Designing a nanobody against the iron donor protein CyaY

The target is CyaY from a Planctomycetota bacterium: MDDHAFGKLADAVMARLFAILQDEDPDELDCDLAMGVLTMEFADGKKCVLNRQAAAHQLWLAEGATAWHFALDDAGRFVDTKGRGELTAVLGDVLSRRLGRRIELRKA

The starting nanobody, numbered sequentially along its chain, is: QVQLQESGGGLVQAGGSLRLSCAASGNIDSLYSMGWYRQAPGKEREFVAGIIVSDTNYADSVKGRFTISRDNAKNTVYLQMNSLKPEDTAVYYCAALDLTTKQYYWGQGTQVTVSS

Predicted structure:
């Protein structure tokens, strides 16, 4: 997969996550997606950030002092390079902890 | 609005080591990720190493030989390059993602030449 094809795939994934999260109350979770950067701001002003990195073929996530690099596997899933889980599971858990309720990010 | 300055490049024999530095200045409060990229003559720029907070990532071609690190007090990112090969010869660029502008900022590059 070349960098352009990766960018299109990553952008589609990020757009789907953004669409799901836009249903949340913006006073609790305010999301912005622009230029391959998904910013998720909580009520206290702190942020969780997901960005695409086409040259690495990865999606990069940071929340507080923790960060993840998600690489695309053979099944088309983004999996943390240090084995800490799949993107939608990891991000769902991060957002659920921050919001105090269950956030589900599965496809469909 | 953000300036990145690379240093530490030069000529080194195969098997040798170099340490590159990238100093960030300007409106650096919203810098998010930083990384090293390289471009050899006639080739596309490729990813070498990246860092977010303290989480690091490497291209397969440099794993185990190169180490990225950050000194937050100096706003400086380093690339320690060991066991250098002629194939590592390139201009090395530092880049940072700024969350406010959503843009990558790039340094001017530093030449690394590895002789056989």
């Amino acid at each position: 997969m070349d960098d352009h094809a990766f960018g299109k795939l990553a952008d589609a994934v990020m757009a789907r996550l953004f669409a799901i999260l836009q249903d949340e109350d913006p006073d609790e979770l305010d999301c912005d997606l622009a230029m391959g950067v998904l910013t998720m701001e909580f009520a206290d002003g702190k942020k969780c950030v997901l960005n695409r990195q086409a040259a690495a073929h990865q999606l990069w996530l940071a929340e507080g002092a923790t960060a993840w690099h998600f690489a695309l596997d053979d099944a088309g899933r983004f999996v943390d390079t240090k084995g800490r889980g799949e993107l939608t599971a990891v991000l769902g858990d991060v957002l659920s902890r921050r919001l105090g309720r269950r956030i589900e990010l599965r496809k469909a | 609005q953000v300036q990145l300055q690379e240093s530490g490049g030069g000529l080194v024999q195969a098997g040798g080591s170099l340490r590159l530095s990238c100093a960030a200045s300007g409106n650096i409060d919203s810098l998010y990720s930083m990384g090293w990229y390289r471009q050899a003559p006639g080739k596309e720029r490729e990813f070498v190493a990246g860092i977010i907070v303290s989480d690091t990532n490497y291209a397969d071609s440099v794993k185990g030989r190169f180490t990225i690190s950050r000194d937050n007090a100096k706003n400086t990112v380093y690339l320690q390059m060991n066991s250098l090969k002629p194939e590592d010869t390139a201009v090395y660029y530092c880049a940072a993602l700024d969350l406010t502008t959503k843009q990558y900022y790039w340094g001017q590059g530093t030449q690394v030449t590895v002789s056989s």

All structures here are predicted, and each binding outcome is computed from them rather than measured.

The first variant, Ile52Asp + Asp55Glu in the nanobody's CDR2, gives a large predicted loss against the starting design, its parent. In the parent, Ile52 rests on target Trp60 and Ala67, while Asp55 hydrogen-bonds to target His69 and forms salt bridges with target Lys82 and Arg84. The variant cannot be placed reliably, so its contacts are unknown. Burying a carboxylate against a nonpolar surface is probably costly, though the longer side chain at 55 may also fit poorly.

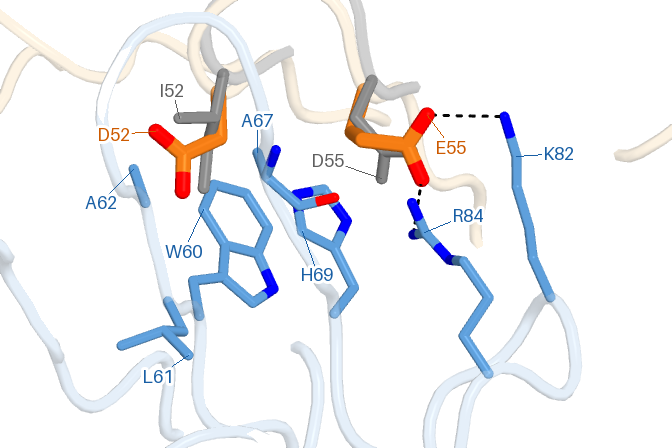
Ile52Asp + Asp55Glu near target Trp60, Ala67, His69 and Lys82, with old side chains gray, new ones orange and target residues blue. Throughout, dashed lines are the polar contacts of just the one model drawn; the text counts only contacts that most of the models share.

Asp55Ser + Thr56Glu also brings a large predicted loss. No dependable complex emerges. Serine may be too short to cover target Ala67, His69 and Lys82 as aspartate does. A glutamate next door, where the binder's Thr56 only grazes the target, does not rescue the variant.

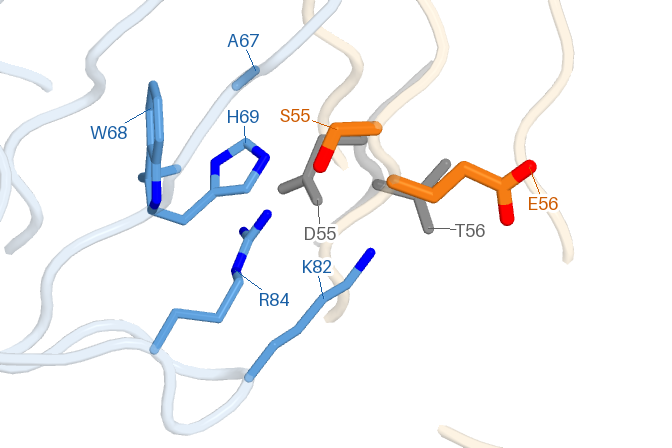
Asp55Ser + Thr56Glu beside target His69, Lys82 and Arg84.

With Asp55Ser + Tyr104Arg, the predicted loss is again large. The parent's Tyr104, in CDR3, hydrogen-bonds to target Asn51 and Gln53, a geometry that flexible, charged arginine may not reproduce. The binding mode is uncertain, and the serine shared with the previous variant could equally be responsible.

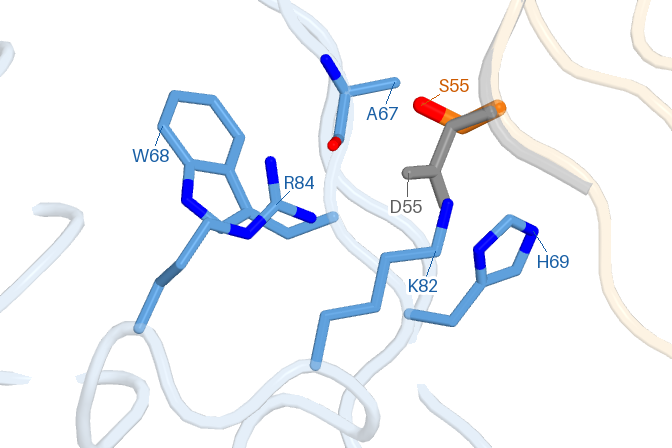
Asp55Ser, overlaid on the parent's pose, near target Ala67, His69 and Lys82.

Tyr32Phe + Asp55Gln produces a large predicted loss. Tyr32 in CDR1 lies against target Val49 and Ala62 and hydrogen-bonds to their backbone. Phenylalanine keeps the ring without the hydroxyl, while glutamine makes position 55 longer and neutral. With no trustworthy structure for the complex, neither change can be singled out.

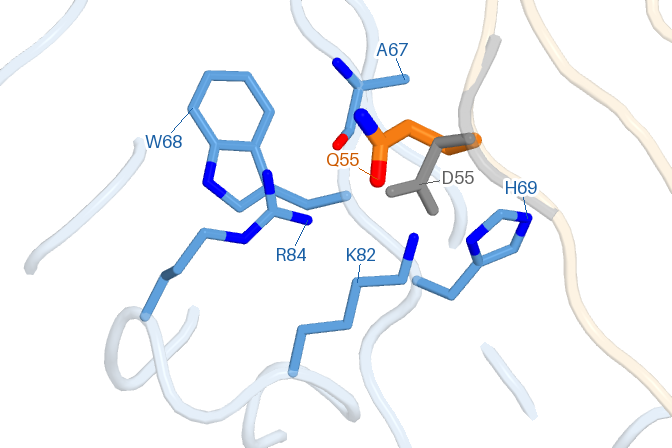
Asp55Gln, superimposed on the parent's pose, beside target His69, Lys82 and Arg84.

Gly50Asp + Val53Phe leaves predicted binding essentially unchanged, so the parent stays. Within CDR2, Gly50 hardly reaches target Trp60, whereas Asp50 leans on it and hydrogen-bonds to target His69. Phe53 extends valine's contact with target Ala65 to Ala62, Gly64 and Thr66. Meanwhile, the binder's Tyr32 trades its backbone hydrogen bonds for bonding to target Asn51. That rearrangement, or the cost of stripping water from aspartate, may cancel the added contact.

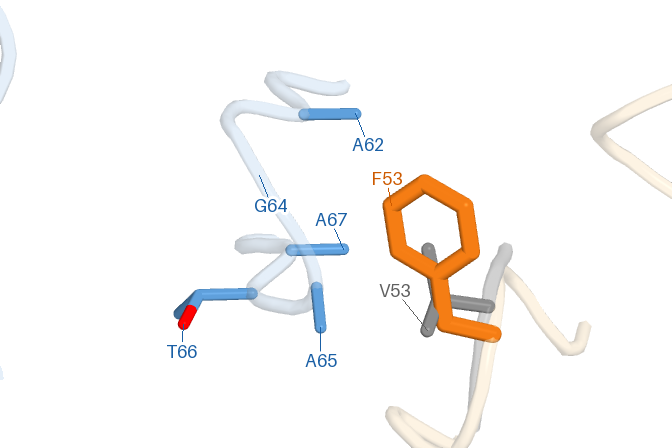
Val53Phe with target Ala62, Gly64, Ala65 and Thr66.

A large predicted loss follows from Asp55Ala + Leu97Phe. Alanine removes the polar group facing target His69 and Lys82. In CDR3, Leu97 sits against target Val37 and Asn51, where a rigid ring may be too bulky. Both explanations are inferences, since the variant finds no convincing placement.

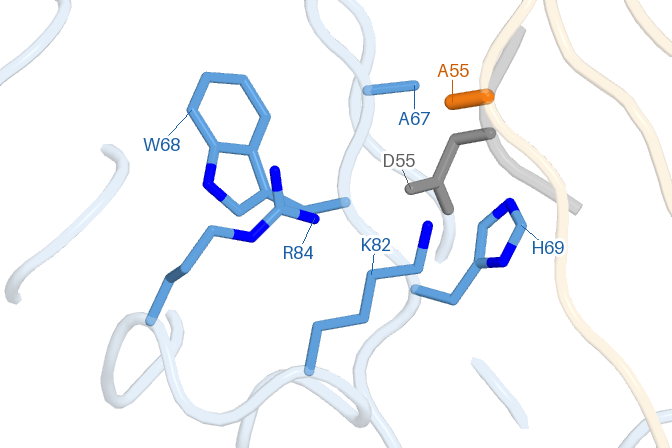
Asp55Ala facing target Ala67, His69 and Lys82.

For Tyr32His + Ile52Thr, the result is a large predicted loss. The docking is unresolved, but histidine may fall short of the target backbone that tyrosine reaches, and threonine offers less nonpolar surface to target Trp60 and Ala67. Keeping the binder's Asp55 is evidently not enough.

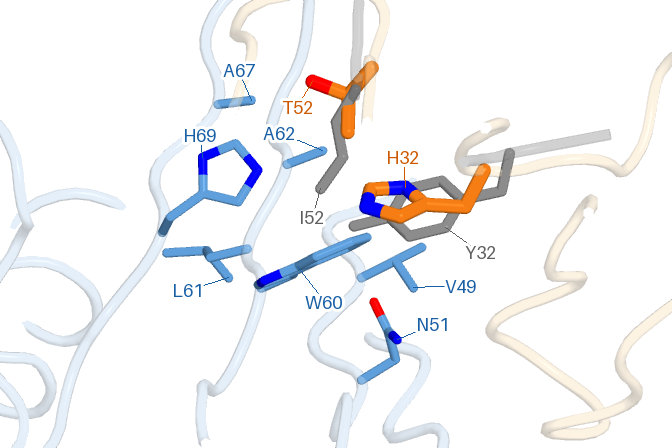
Tyr32His + Ile52Thr, laid over the parent's pose, near target Val49, Trp60 and Ala62.

Ile52Leu + Asn57Ser yields a predicted gain and becomes the parent. Leu52 keeps the contacts with target Trp60 and Ala67 and adds Ala62. Ser57, like asparagine, hydrogen-bonds to target Gln58 and touches His69. Elsewhere, the binder's Val53 reaches target Ala67, and its Tyr104 bonds to the backbone of target Arg52. Leucine branches farther from the backbone than isoleucine and may fit this hydrophobic patch better, although the smaller residue at 57 could contribute too.

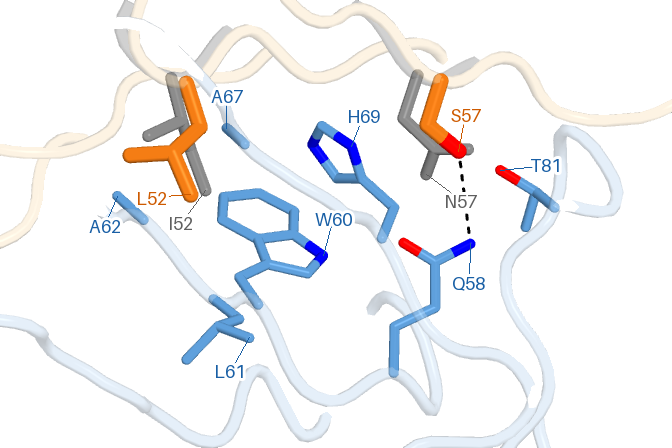
Ile52Leu + Asn57Ser among target Gln58, Trp60, Ala62 and His69.

Against this new parent, Leu52Asn + Leu97Val shows a large predicted loss. Asparagine is close to leucine in size but presents a polar amide to target Trp60, Ala62 and Ala67, which suggests that filling the space is insufficient. Valine also shortens the reach toward target Val37 and Asn51. The new contacts cannot be assigned.

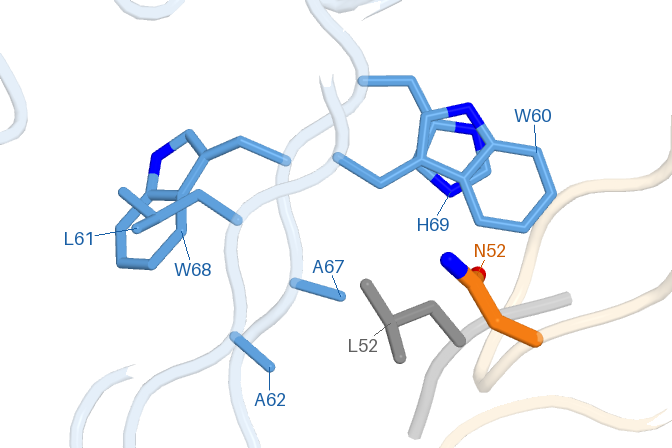
Leu52Asn near target Trp60, Ala62 and Ala67.

Leu52Thr + Val53Leu likewise ends in a large predicted loss. Position 53 stays nonpolar, which ought to suit target Ala65 and Ala67, so suspicion falls on the small, polar threonine. This agrees with the earlier polar mutations at 52, though none is tested alone and this complex is poorly defined.

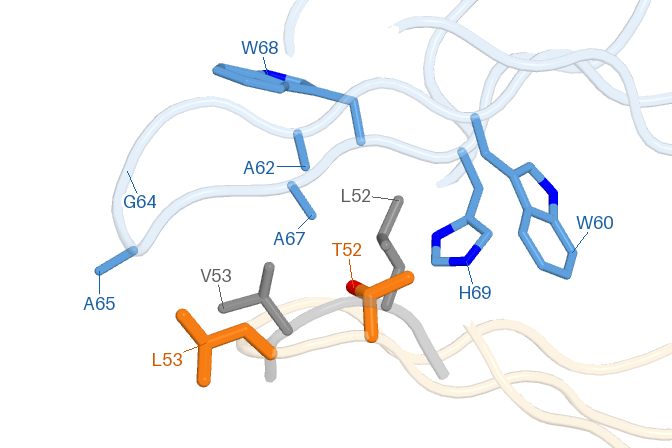
Leu52Thr + Val53Leu, overlaid on the parent's pose, with target Trp60, Ala65 and Ala67.

Combining Ser33Asp + Ser57Thr leads to a large predicted loss. Ser33 in CDR1 lies against target Trp60, where a charge may be unwelcome. Threonine retains a hydroxyl at 57, but its extra methyl could crowd target Gln58 or His69. The model is too uncertain to distinguish these possibilities.

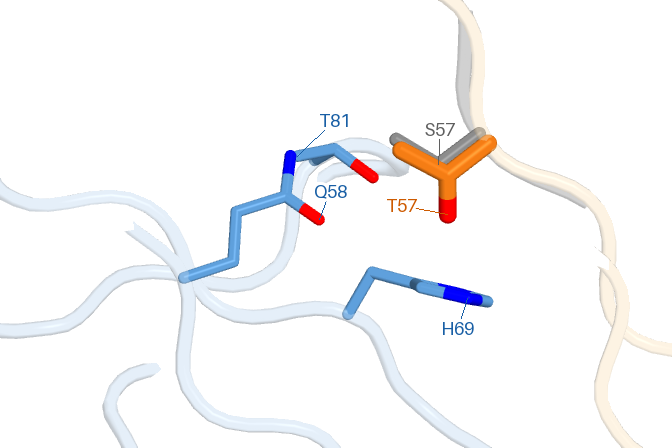
Ser57Thr, placed on the parent's pose, beside target Gln58, His69 and Thr81.

The CDR2 pair Gly50Leu + Ser54Asn registers a large predicted loss. The original residues make only glancing contact, Gly50 with target Trp60 and His69, and Ser54 with target Ala65. The variant has no reliable placement, and these contacts explain little. Since aspartate was accommodated at 50, glycine does not appear strictly required.

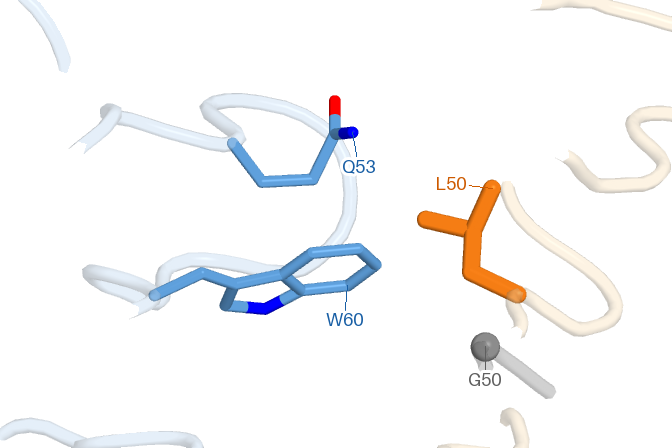
Gly50Leu near target Gln53 and Trp60.

Leu97Gln + Tyr104Asn makes no appreciable difference to predicted binding and is not carried forward. Gln97 only brushes target Val37 and Asn51, and Asn104 gives up tyrosine's contacts with target Asn51, Arg52 and Gln53. The binder's Tyr32 also loses packing. However, its Ser33 replaces its Tyr37 in bonding to target Gln53, and its Leu99 reaches target Asn51, so neighbours may be compensating.

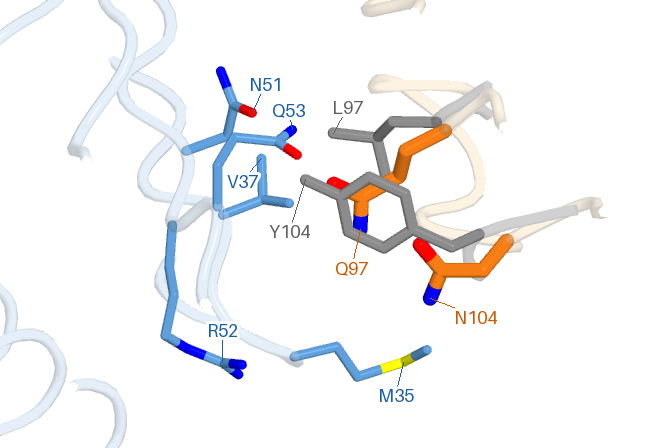
Leu97Gln + Tyr104Asn opposite target Val37, Asn51, Arg52 and Gln53.

Ile51Ser + Val53His comes out as a predicted loss. His53 keeps valine's contacts with target Ala65 and Ala67 and adds a hydrogen bond to the backbone of target Gly64. Ile51 scarcely meets the target and Ser51 makes no lasting contact, so any effect there may be on the support of CDR2. Farther away, the binder's Tyr37, Leu97 and Lys102 lose some packing, and its Glu44 approaches the like-charged target Asp3. These shifts may outweigh the new bond.

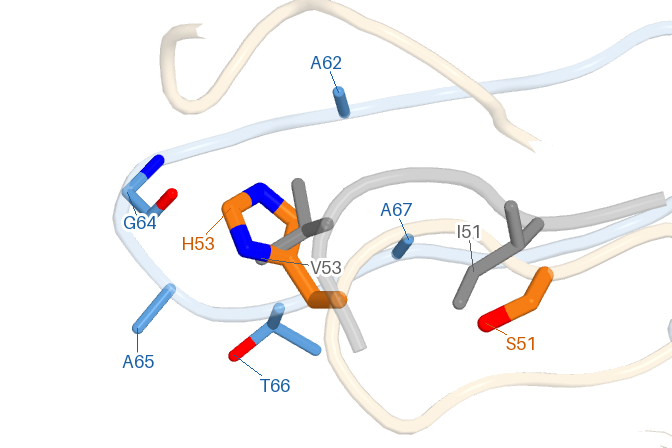
Ile51Ser + Val53His with target Gly64, Ala65 and Ala67.

From Val53Ile + Ser54Asp comes a predicted gain, and both mutations join the parent. Ile53 covers target Ala65 and Ala67 as valine does, while Asp54, replacing a marginal serine, has no stable partner. The contacts do not explain the improvement, though isoleucine's extra nonpolar surface might help.

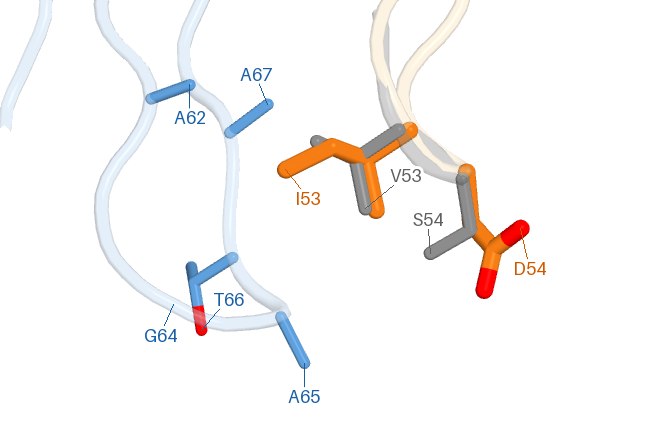
Val53Ile + Ser54Asp alongside target Ala62, Ala65 and Ala67.

Tyr32Ile + Asp55Asn delivers a predicted gain over that parent and is kept. Ile32 gives up tyrosine's contacts with target Val49 and Ala62. Asn55 loses the salt bridges and the hydrogen bond to target His69, yet still nestles against target Ala67, His69 and Lys82 and now bonds to the Ala67 backbone. The binder's Asp54 bonds to that backbone too, and its Ile53 reaches target Ala62. Target Gln53 switches its hydrogen bonding from the binder's Tyr37 and Tyr104 to Ser33. Asparagine preserves aspartate's shape, unlike glutamate, glutamine, serine or alanine, so size and polarity may matter more than charge at 55. The paired mutation prevents assigning sole credit.

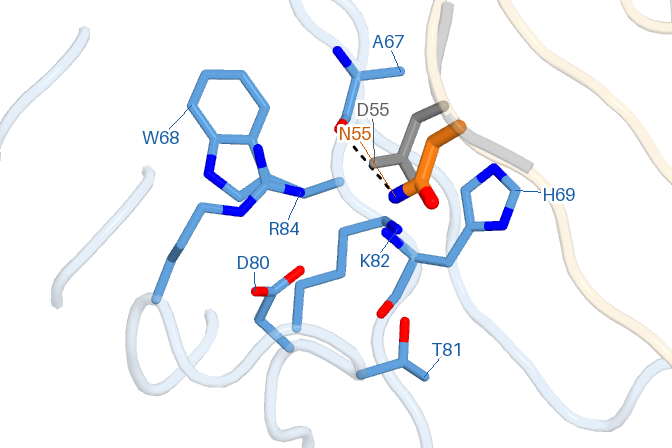
Asp55Asn beside target Ala67, His69, Lys82 and Arg84.

The best design carries Tyr32Ile + Ile52Leu + Val53Ile + Ser54Asp + Asp55Asn + Asn57Ser, a large predicted gain over the start. Its sequence is: QVQLQESGGGLVQAGGSLRLSCAASGNIDSLISMGWYRQAPGKEREFVAGILIDNTSYADSVKGRFTISRDNAKNTVYLQMNSLKPEDTAVYYCAALDLTTKQYYWGQGTQVTVSS

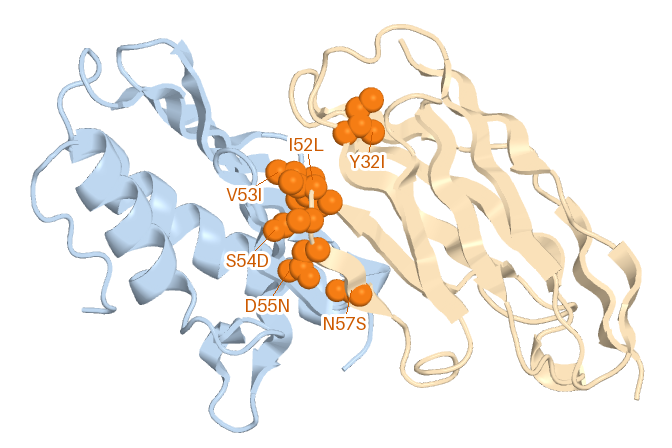
The whole final complex, with CyaY pale blue, the nanobody pale orange and side chains that differ from the start as orange spheres.

Against this target, the predictions favor a CDR2 that combines hydrophobic packing with short polar side chains. Leucine at 52 and isoleucine at 53 together cover target Trp60, Ala62, Ala65 and Ala67. Aspartate at 54 and asparagine at 55 hydrogen-bond to the target's Ala67 backbone, and serine at 57 to target Gln58 and His69. Around this core, the binder's Ser33 meets target Gln53 and Trp60, and the framework aromatics Tyr37 and Phe47 rest on the target helix at Ala55. In CDR3, Leu97 and Leu99 cover target Val37, Val49 and Asn51, and Lys102 pairs with target Asp32. The binder's tyrosines at 32 and 104 appear replaceable in some combinations.

The predictions disfavor variants with a polar or charged residue at binder position 52, or with a side chain at 55 longer or shorter than aspartate and asparagine. Thinner evidence argues against aspartate at 33, leucine at 50 and serine at 51. Because every mutation comes paired with another, each of these preferences remains an inference.